# Minibinder mutations against an Amycolatopsis helix-hairpin-helix protein

The target was a helix-hairpin-helix domain-containing protein from Amycolatopsis.

Target sequence: MTELKALHAHGLTHHQTGPLRDAGHDTVERVAYLVDAHRAAPAVQSALSRVTGLGPRRVEMVCDAVDSWRAGAGS

Starting binder sequence: SGSVSPKIVKNFIDLLKDPDVPEEERIDFVANRSEGQIADLKERAVPLLSKKDKKLAEKIIAKGKEKAAAKNN

In silico complex, binder last:
């Protein structure tokens, strides 16, 4: 399992990874699952968008970071 | 190792323009980049900004570089 701080290379800071960890989502793989669920049901508020401290901008950043991580494009 | 994607450039600009984003978040965004990525981010983002936002971006980038350097000590 991949530590959340790996997403800092992909545009996140502790301002996104902290809230995710506090909500019990402490691996990149878990967060990737949340991103997929978020995208699958756009008309329904997702578990990702319900994380305290993640407004719409931060949710977009999380989704982008997971995409970047999956693509292997971050450094 | 010294480049940033267009998405990273966009996200930085969006963070600068959103008044609800705390300054520390903007600084941390930069500080999490490598030194080469920070230089590339400056080169790509700053020309896209208004005159007022250019000054803000350069301030944030400078503070981010300083914070990144402190982490390596």

Every structure and every effect on binding described here came from computation, not from experiment.

## Helix 2, helix 1 and the loop between them

Candidate 1 changed the binder's Val21 to Ala in a loop and Asn32 to Asp in helix 2. It scored far above the start and became the parent. The starting design had no reliable pose, whereas now Ala21 grazed target Arg57 and Asp32 rested against target Thr13. These modest contacts did not explain so large a gain.

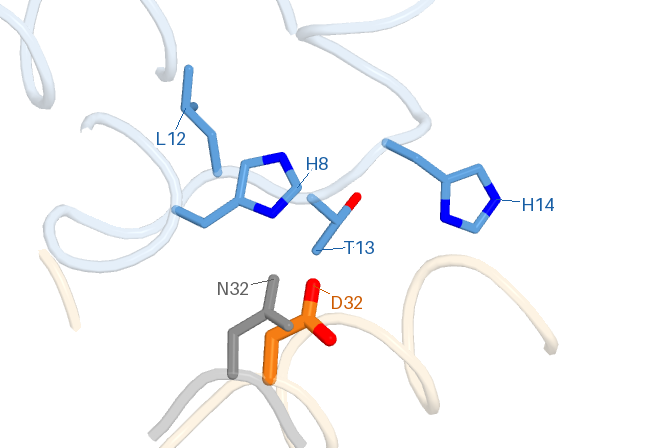
Asn32 to Asp near target His8 and Thr13, with the old side chain gray, the new one orange and target residues blue. Only one of the repeated predictions is pictured each time, with dashes for its possible hydrogen bonds; the text counts only contacts that most of the models share.

Candidate 2, Lys7 to Arg and Ile8 to Val in helix 1, was predicted to be very damaging. Lys7 had formed salt bridges with target Asp64 and Asp67, and Ile8 had brushed target His10 and Gly11. Although both mutations were conservative, the binder could no longer be placed with confidence.

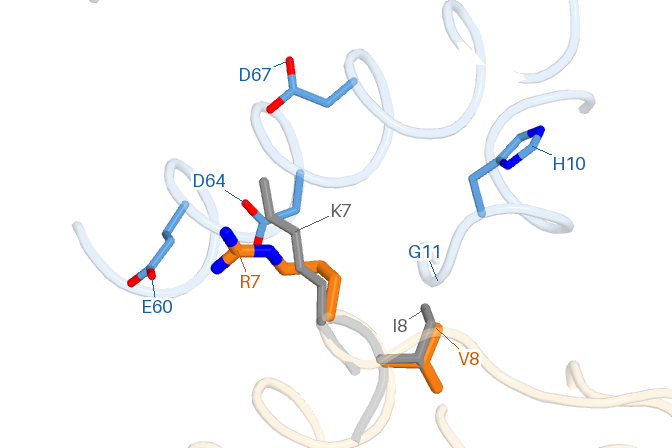
Lys7 to Arg and Ile8 to Val, overlaid on the parent's pose near target His10, Asp64 and Asp67.

Glu25 to Lys and Asp28 to Leu, both in helix 2, put candidate 3 far below the parent. Glu25 had made salt bridges with target Arg57 and Arg58 and a hydrogen bond to target Gln16, while Asp28 had hydrogen-bonded to target His15. No reliable pose remained, plausibly because this basic, polar patch had lost two acidic partners.

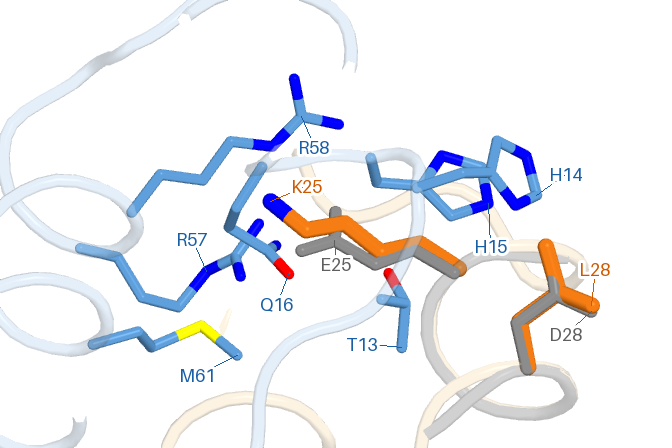
Glu25 to Lys and Asp28 to Leu, overlaid on the parent's pose near target His15, Arg57 and Arg58.

Candidate 4 combined Leu15 to Tyr in helix 1 with Asp32 to His, and was predicted to diminish binding sharply. Leu15 had lain against target Arg57, and Asp32 against target Thr13. The two rings may have been too bulky, but the pose was too uncertain to tell.

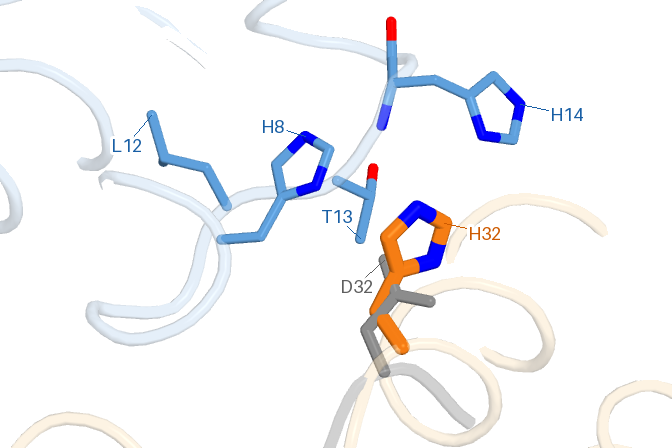
Asp32 to His beside target His8 and Thr13.

## The loops flanking helix 2 and nearby helical positions

Candidate 5 paired Asp18 to Glu, in the loop before helix 2, with Asp32 to His. It scored far below the parent. Glu18 still touched target Arg57 but lacked the salt bridge that Asp18 had made. His32 kept the contact with target Thr13 and added target His8, while binder Arg33 lost its packing against target Gly11. Keeping the charge at position 18 had not preserved the ion pair.

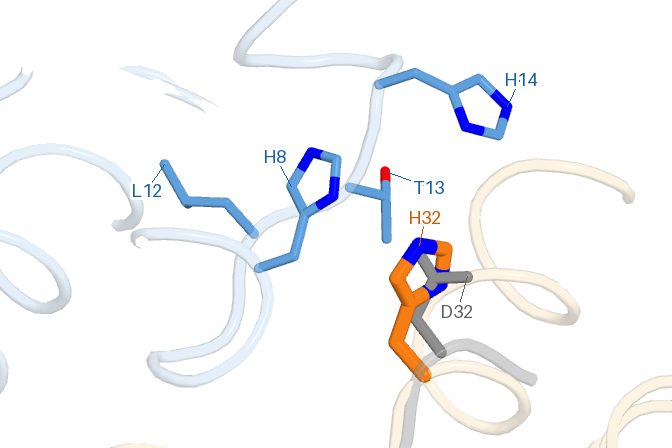
Asp32 to His among target His8, Leu12, Thr13 and His14.

In candidate 6, the loop mutations Ala21 to Val and Arg33 to Tyr were predicted to be highly damaging. Ala21 had only skimmed target Arg57, but Arg33 had hydrogen-bonded to the backbone of target His8 and Leu12. The candidate had no dependable pose, and either mutation could have contributed.

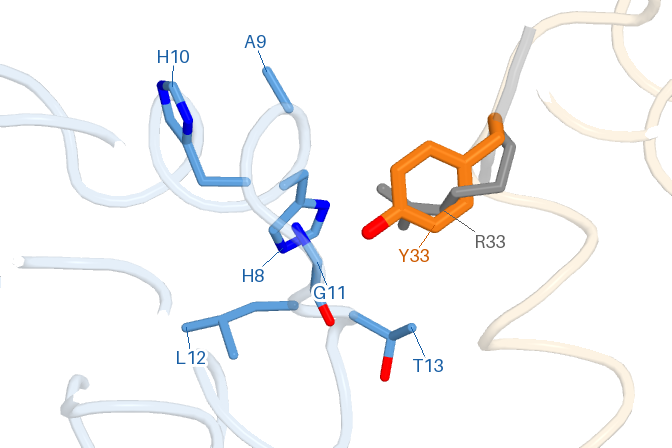
Arg33 to Tyr, overlaid on the parent's pose near target His8 and Leu12.

Candidate 7 carried Lys10 to Tyr in helix 1 and Glu25 to Met, and fell far below the parent. Lys10 had paired with target Glu60, and Glu25 with target Arg57 and Arg58. Neutral side chains cannot form those salt bridges, which may be why no clear pose emerged.

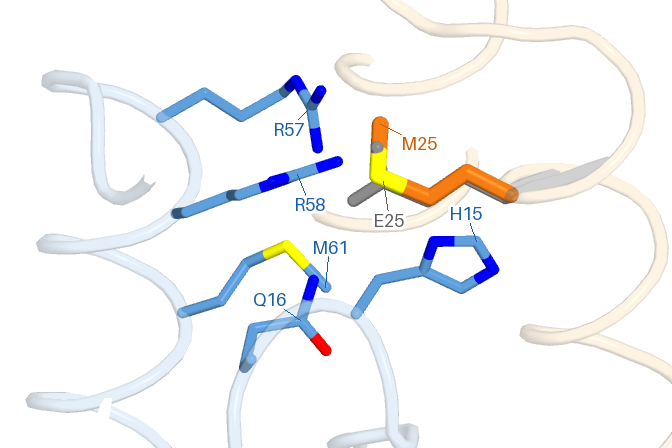
Glu25 to Met, overlaid on the parent's pose near target Arg57 and Arg58.

Glu25 to Asn with Arg33 to Tyr, candidate 8, was predicted to diminish binding greatly. Asparagine is shorter than glutamate and uncharged, so it was probably a poor partner for the target arginines. The backbone-binding Arg33 was gone too, and the binder's placement became uncertain.

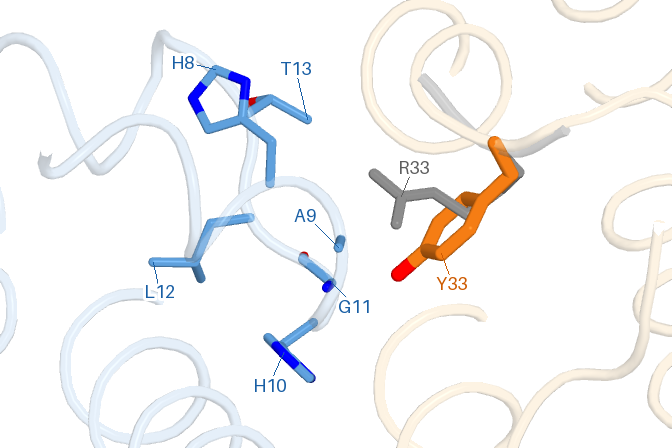
Arg33 to Tyr, overlaid on the parent's pose near target His8, Gly11 and Leu12.

Candidate 9 changed Asp18 to Gln and, in helix 2, Phe29 to Ser. It scored far below the parent. Asp18 had formed a salt bridge with target Arg57, and Phe29 had covered target Gly11 and Met61. Removing a charge and a large hydrophobic ring together plausibly accounted for the lack of a settled pose.

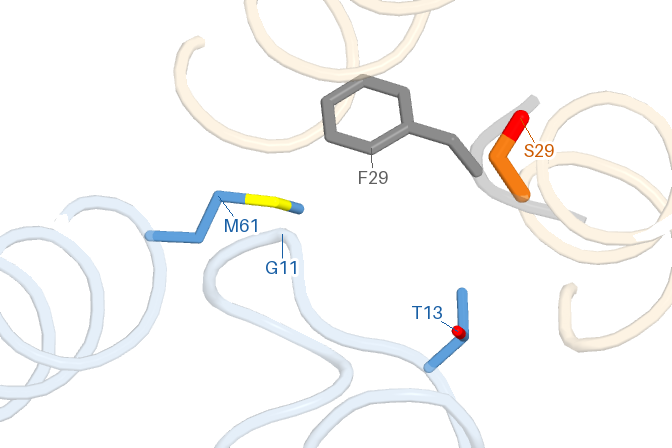
Phe29 to Ser beside target Gly11, Thr13 and Met61.

For candidate 10, Leu15 to Gln and Asp28 to Tyr, the predicted effect was severely damaging. Leu15 had leaned on target Arg57, and Asp28 had fitted against target Thr13 and His15, hydrogen-bonding to the latter. Tyrosine may have crowded that site, though no trustworthy pose was available to show it.

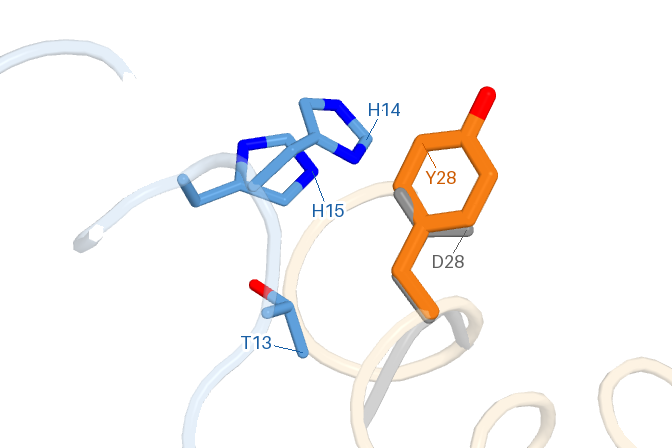
Asp28 to Tyr, overlaid on the parent's pose near target Thr13 and His15.

Candidate 11 carried Arg33 to Tyr alone and scored far below the parent. Arg33 had packed against target Gly11 and bonded to the neighbouring backbone, whereas Tyr33 gave no reliable pose. Tyrosine apparently suited this site poorly in this parent. Because it sufficed for a large loss, candidates 6 and 8 said little about their other mutations.

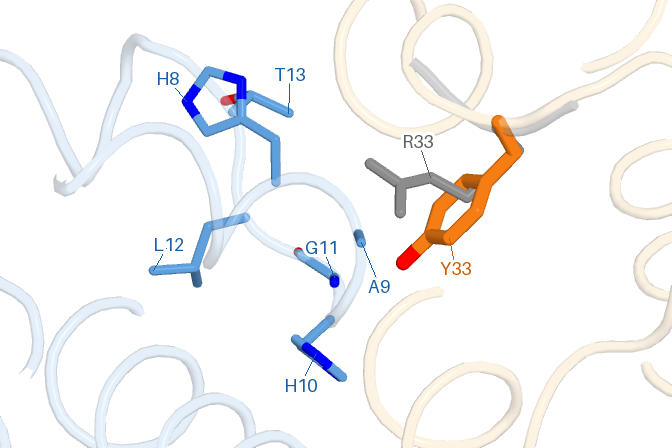
Arg33 to Tyr, overlaid on the parent's pose along target His8 to Thr13.

Candidate 12, Glu25 to Asp plus Arg33 to Tyr, was predicted to be strongly damaging. Aspartate kept the charge that had engaged target Arg57 and Arg58, but with less reach. The pose was again unresolved, and with Tyr33 present the cost of shortening the acid could not be judged.

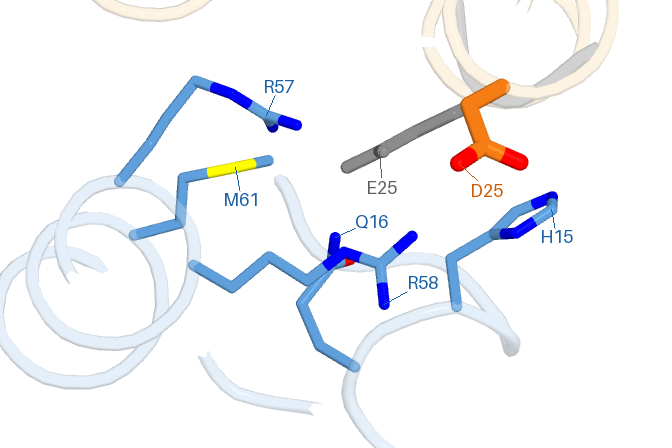
Glu25 to Asp, overlaid on the parent's pose near target Arg57 and Arg58.

With Glu25 to Asp and Arg33 to Phe, candidate 13 was predicted to diminish binding steeply. Glu25 had spanned target His15, Gln16, Arg57 and Arg58, while Arg33 had held the target backbone. Altering both left no convincing pose, and their separate effects were unknown.

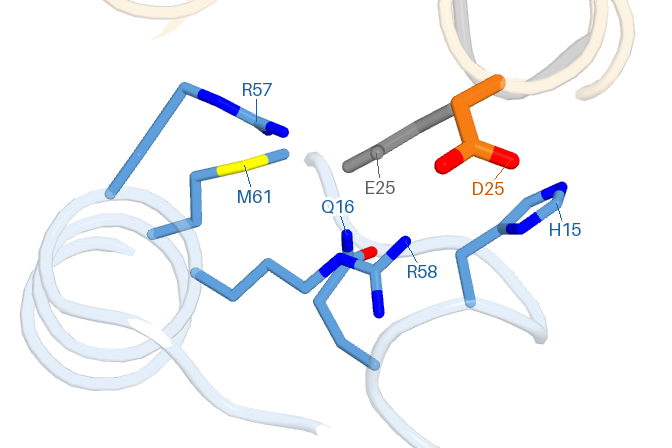
Glu25 to Asp, overlaid on the parent's pose near target His15 and Gln16.

## Helix 2 and the target's histidines and arginines

Candidate 14 changed Glu24 to Asp and Asp32 to Asn, both in helix 2. The pair was predicted to be advantageous, and this became the parent. Glu24 had scarcely reached target His15, but Asp24 packed against it and made a hydrogen bond, suggesting that the shorter acid fitted better. Asn32, whose amide can donate hydrogen bonds, exchanged contact with target Thr13 for packing against target His8 and a bond to the backbone of target Leu12.

Elsewhere, binder Pro22 met target His15, binder Asp18 gained a salt bridge with target Arg58, and binder Leu15 shifted from target Arg57 to Met61. Binder Lys7 lost its bridge to target Asp67, and binder Asp14 no longer sat near the like charge of target Glu60.

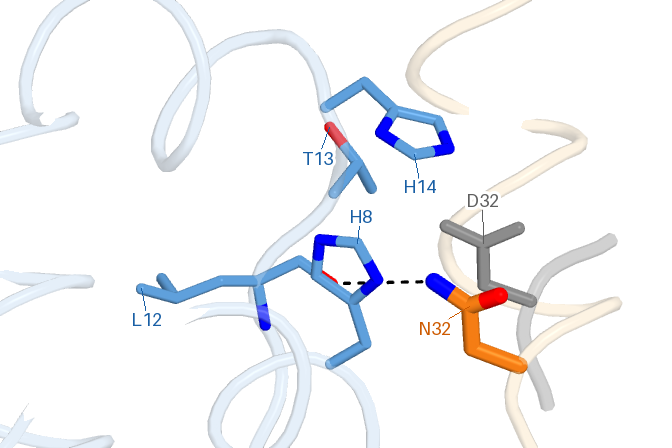
Asp32 to Asn beside target His8, Leu12 and Thr13.

Asp18 to Ala and Glu25 to Arg left candidate 15 far below the new parent. Both acids had formed salt bridges with target Arg58. Deleting one charge and reversing the other probably turned attraction into repulsion, and the binder could not be confidently positioned.

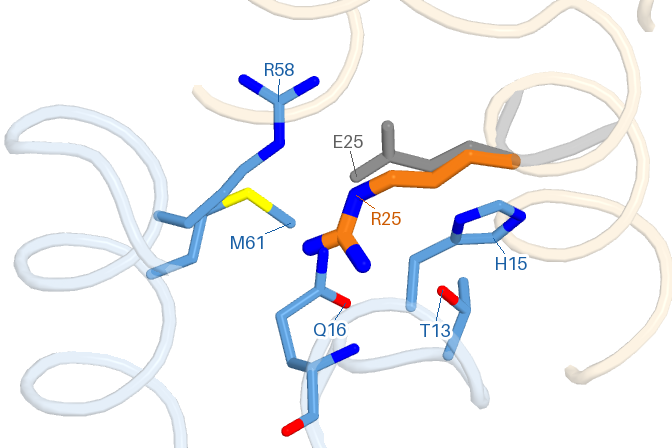
Glu25 to Arg, overlaid on the parent's pose near target Gln16 and Arg58.

## Around the two ends of helix 2

Candidate 16, Arg33 to Phe alone, was predicted to boost binding and was carried forward as the parent. Arg33 had been hydrogen-bonded to the backbone of target His8 and Ala9. Phe33 only brushed target Ala9 and Gly11, and binder Leu15 lost its packing against target Met61, so the contacts did not explain the gain. The same mutation had been part of candidate 13, suggesting that the loss there arose from Asp25 or from the different residues at positions 24 and 32.

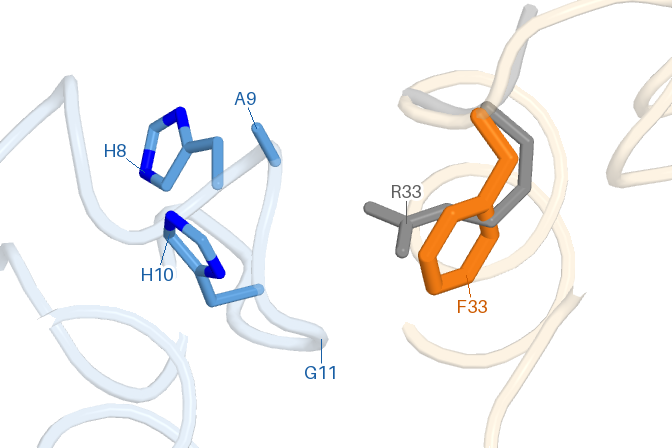
Arg33 to Phe beside target His8, Ala9 and Gly11.

Asn32 to Ser was the only mutation in candidate 17, which scored below the parent. Asn32 had packed against target His8 and bonded to the backbone of target Leu12. Serine, probably too short for either role, made just glancing contacts. Binder Pro22 and Asp24 also lost hold of target His15. New contacts from binder Asp28 to that histidine and from binder Leu15 to target Arg57 evidently did not compensate.

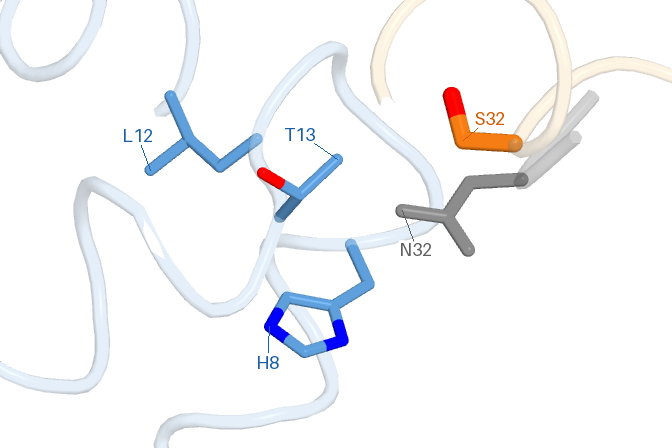
Asn32 to Ser beside target His8, Leu12 and Thr13.

Candidate 18 introduced Leu15 to Lys and Asp24 to Asn, which together were predicted to be very damaging. Leu15 had lightly touched target Arg57, and Asp24 had hydrogen-bonded to target His14 and His15. No firm pose was found. Lysine may have repelled the arginine, and the neutral amide may have held the histidines less well.

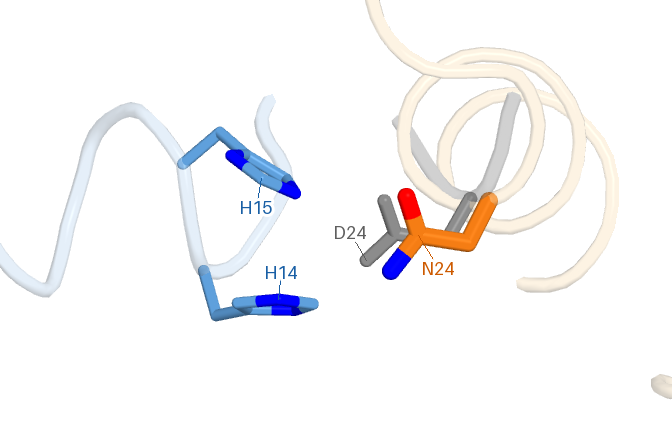
Asp24 to Asn, overlaid on the parent's pose near target His14 and His15.

Candidate 19, Asp24 to Glu and Phe33 to Arg, scored far below the parent. Glu24 still lay against target His15 but lacked both histidine hydrogen bonds, while Arg33 regained its bonds to the backbone of target His8 and Ala9. Arg33 alone would have restored candidate 14, a smaller step down, so the longer acid probably added to the loss.

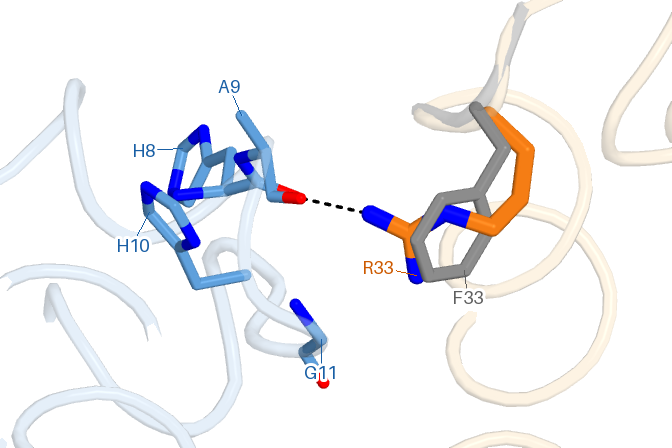
Phe33 to Arg beside target His8, Ala9 and Gly11.

## The whole interface

The best design was candidate 16, which scored far above the start and had a confidently predicted interface. It carried Val21 to Ala, Glu24 to Asp and Arg33 to Phe, with position 32 back at its original Asn.

Final binder sequence: SGSVSPKIVKNFIDLLKDPDAPEDERIDFVANFSEGQIADLKERAVPLLSKKDKKLAEKIIAKGKEKAAAKNN

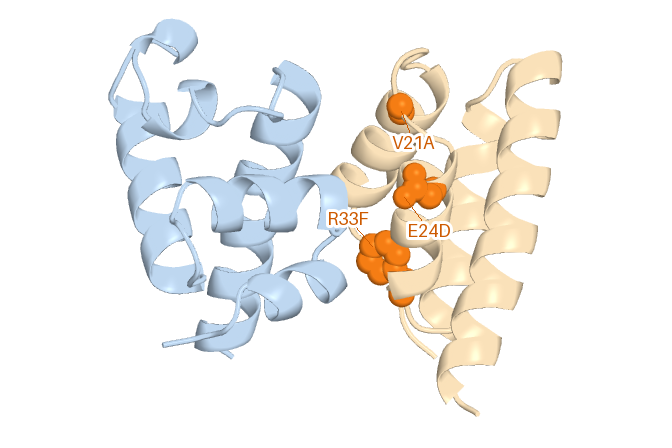
The final complex, with the target pale blue, the binder pale orange and side chains that differ from the start as orange spheres.

The predictions favored an acidic helix 2 facing the target's histidines and arginines. Binder Asp24 bonded to target His14 and His15, binder Glu25 engaged target Gln16, Arg57 and Arg58, and binder Asp28 met target Thr13 and His14. From the preceding loop, Asp18 added a salt bridge to target Arg57. Further along, the favored binder placed aromatic Phe29 on target Gly11 and Met61 and the amide of Asn32 at the backbone of target Leu12. It also had a small Ala21 and, in this setting, did better with Phe33 than with Arg. In helix 1, Lys7 and Asn11 contacted target Asp64, and Lys10 paired with target Glu60.

Single mutations argued against Ser32 and, in the parent where it was tried, Tyr33. Less directly, since these mutations came in pairs, the predictions disfavored neutralizing, reversing or resizing the binder's interface acids, shrinking Phe29, and replacing Lys7, Lys10 or Leu15.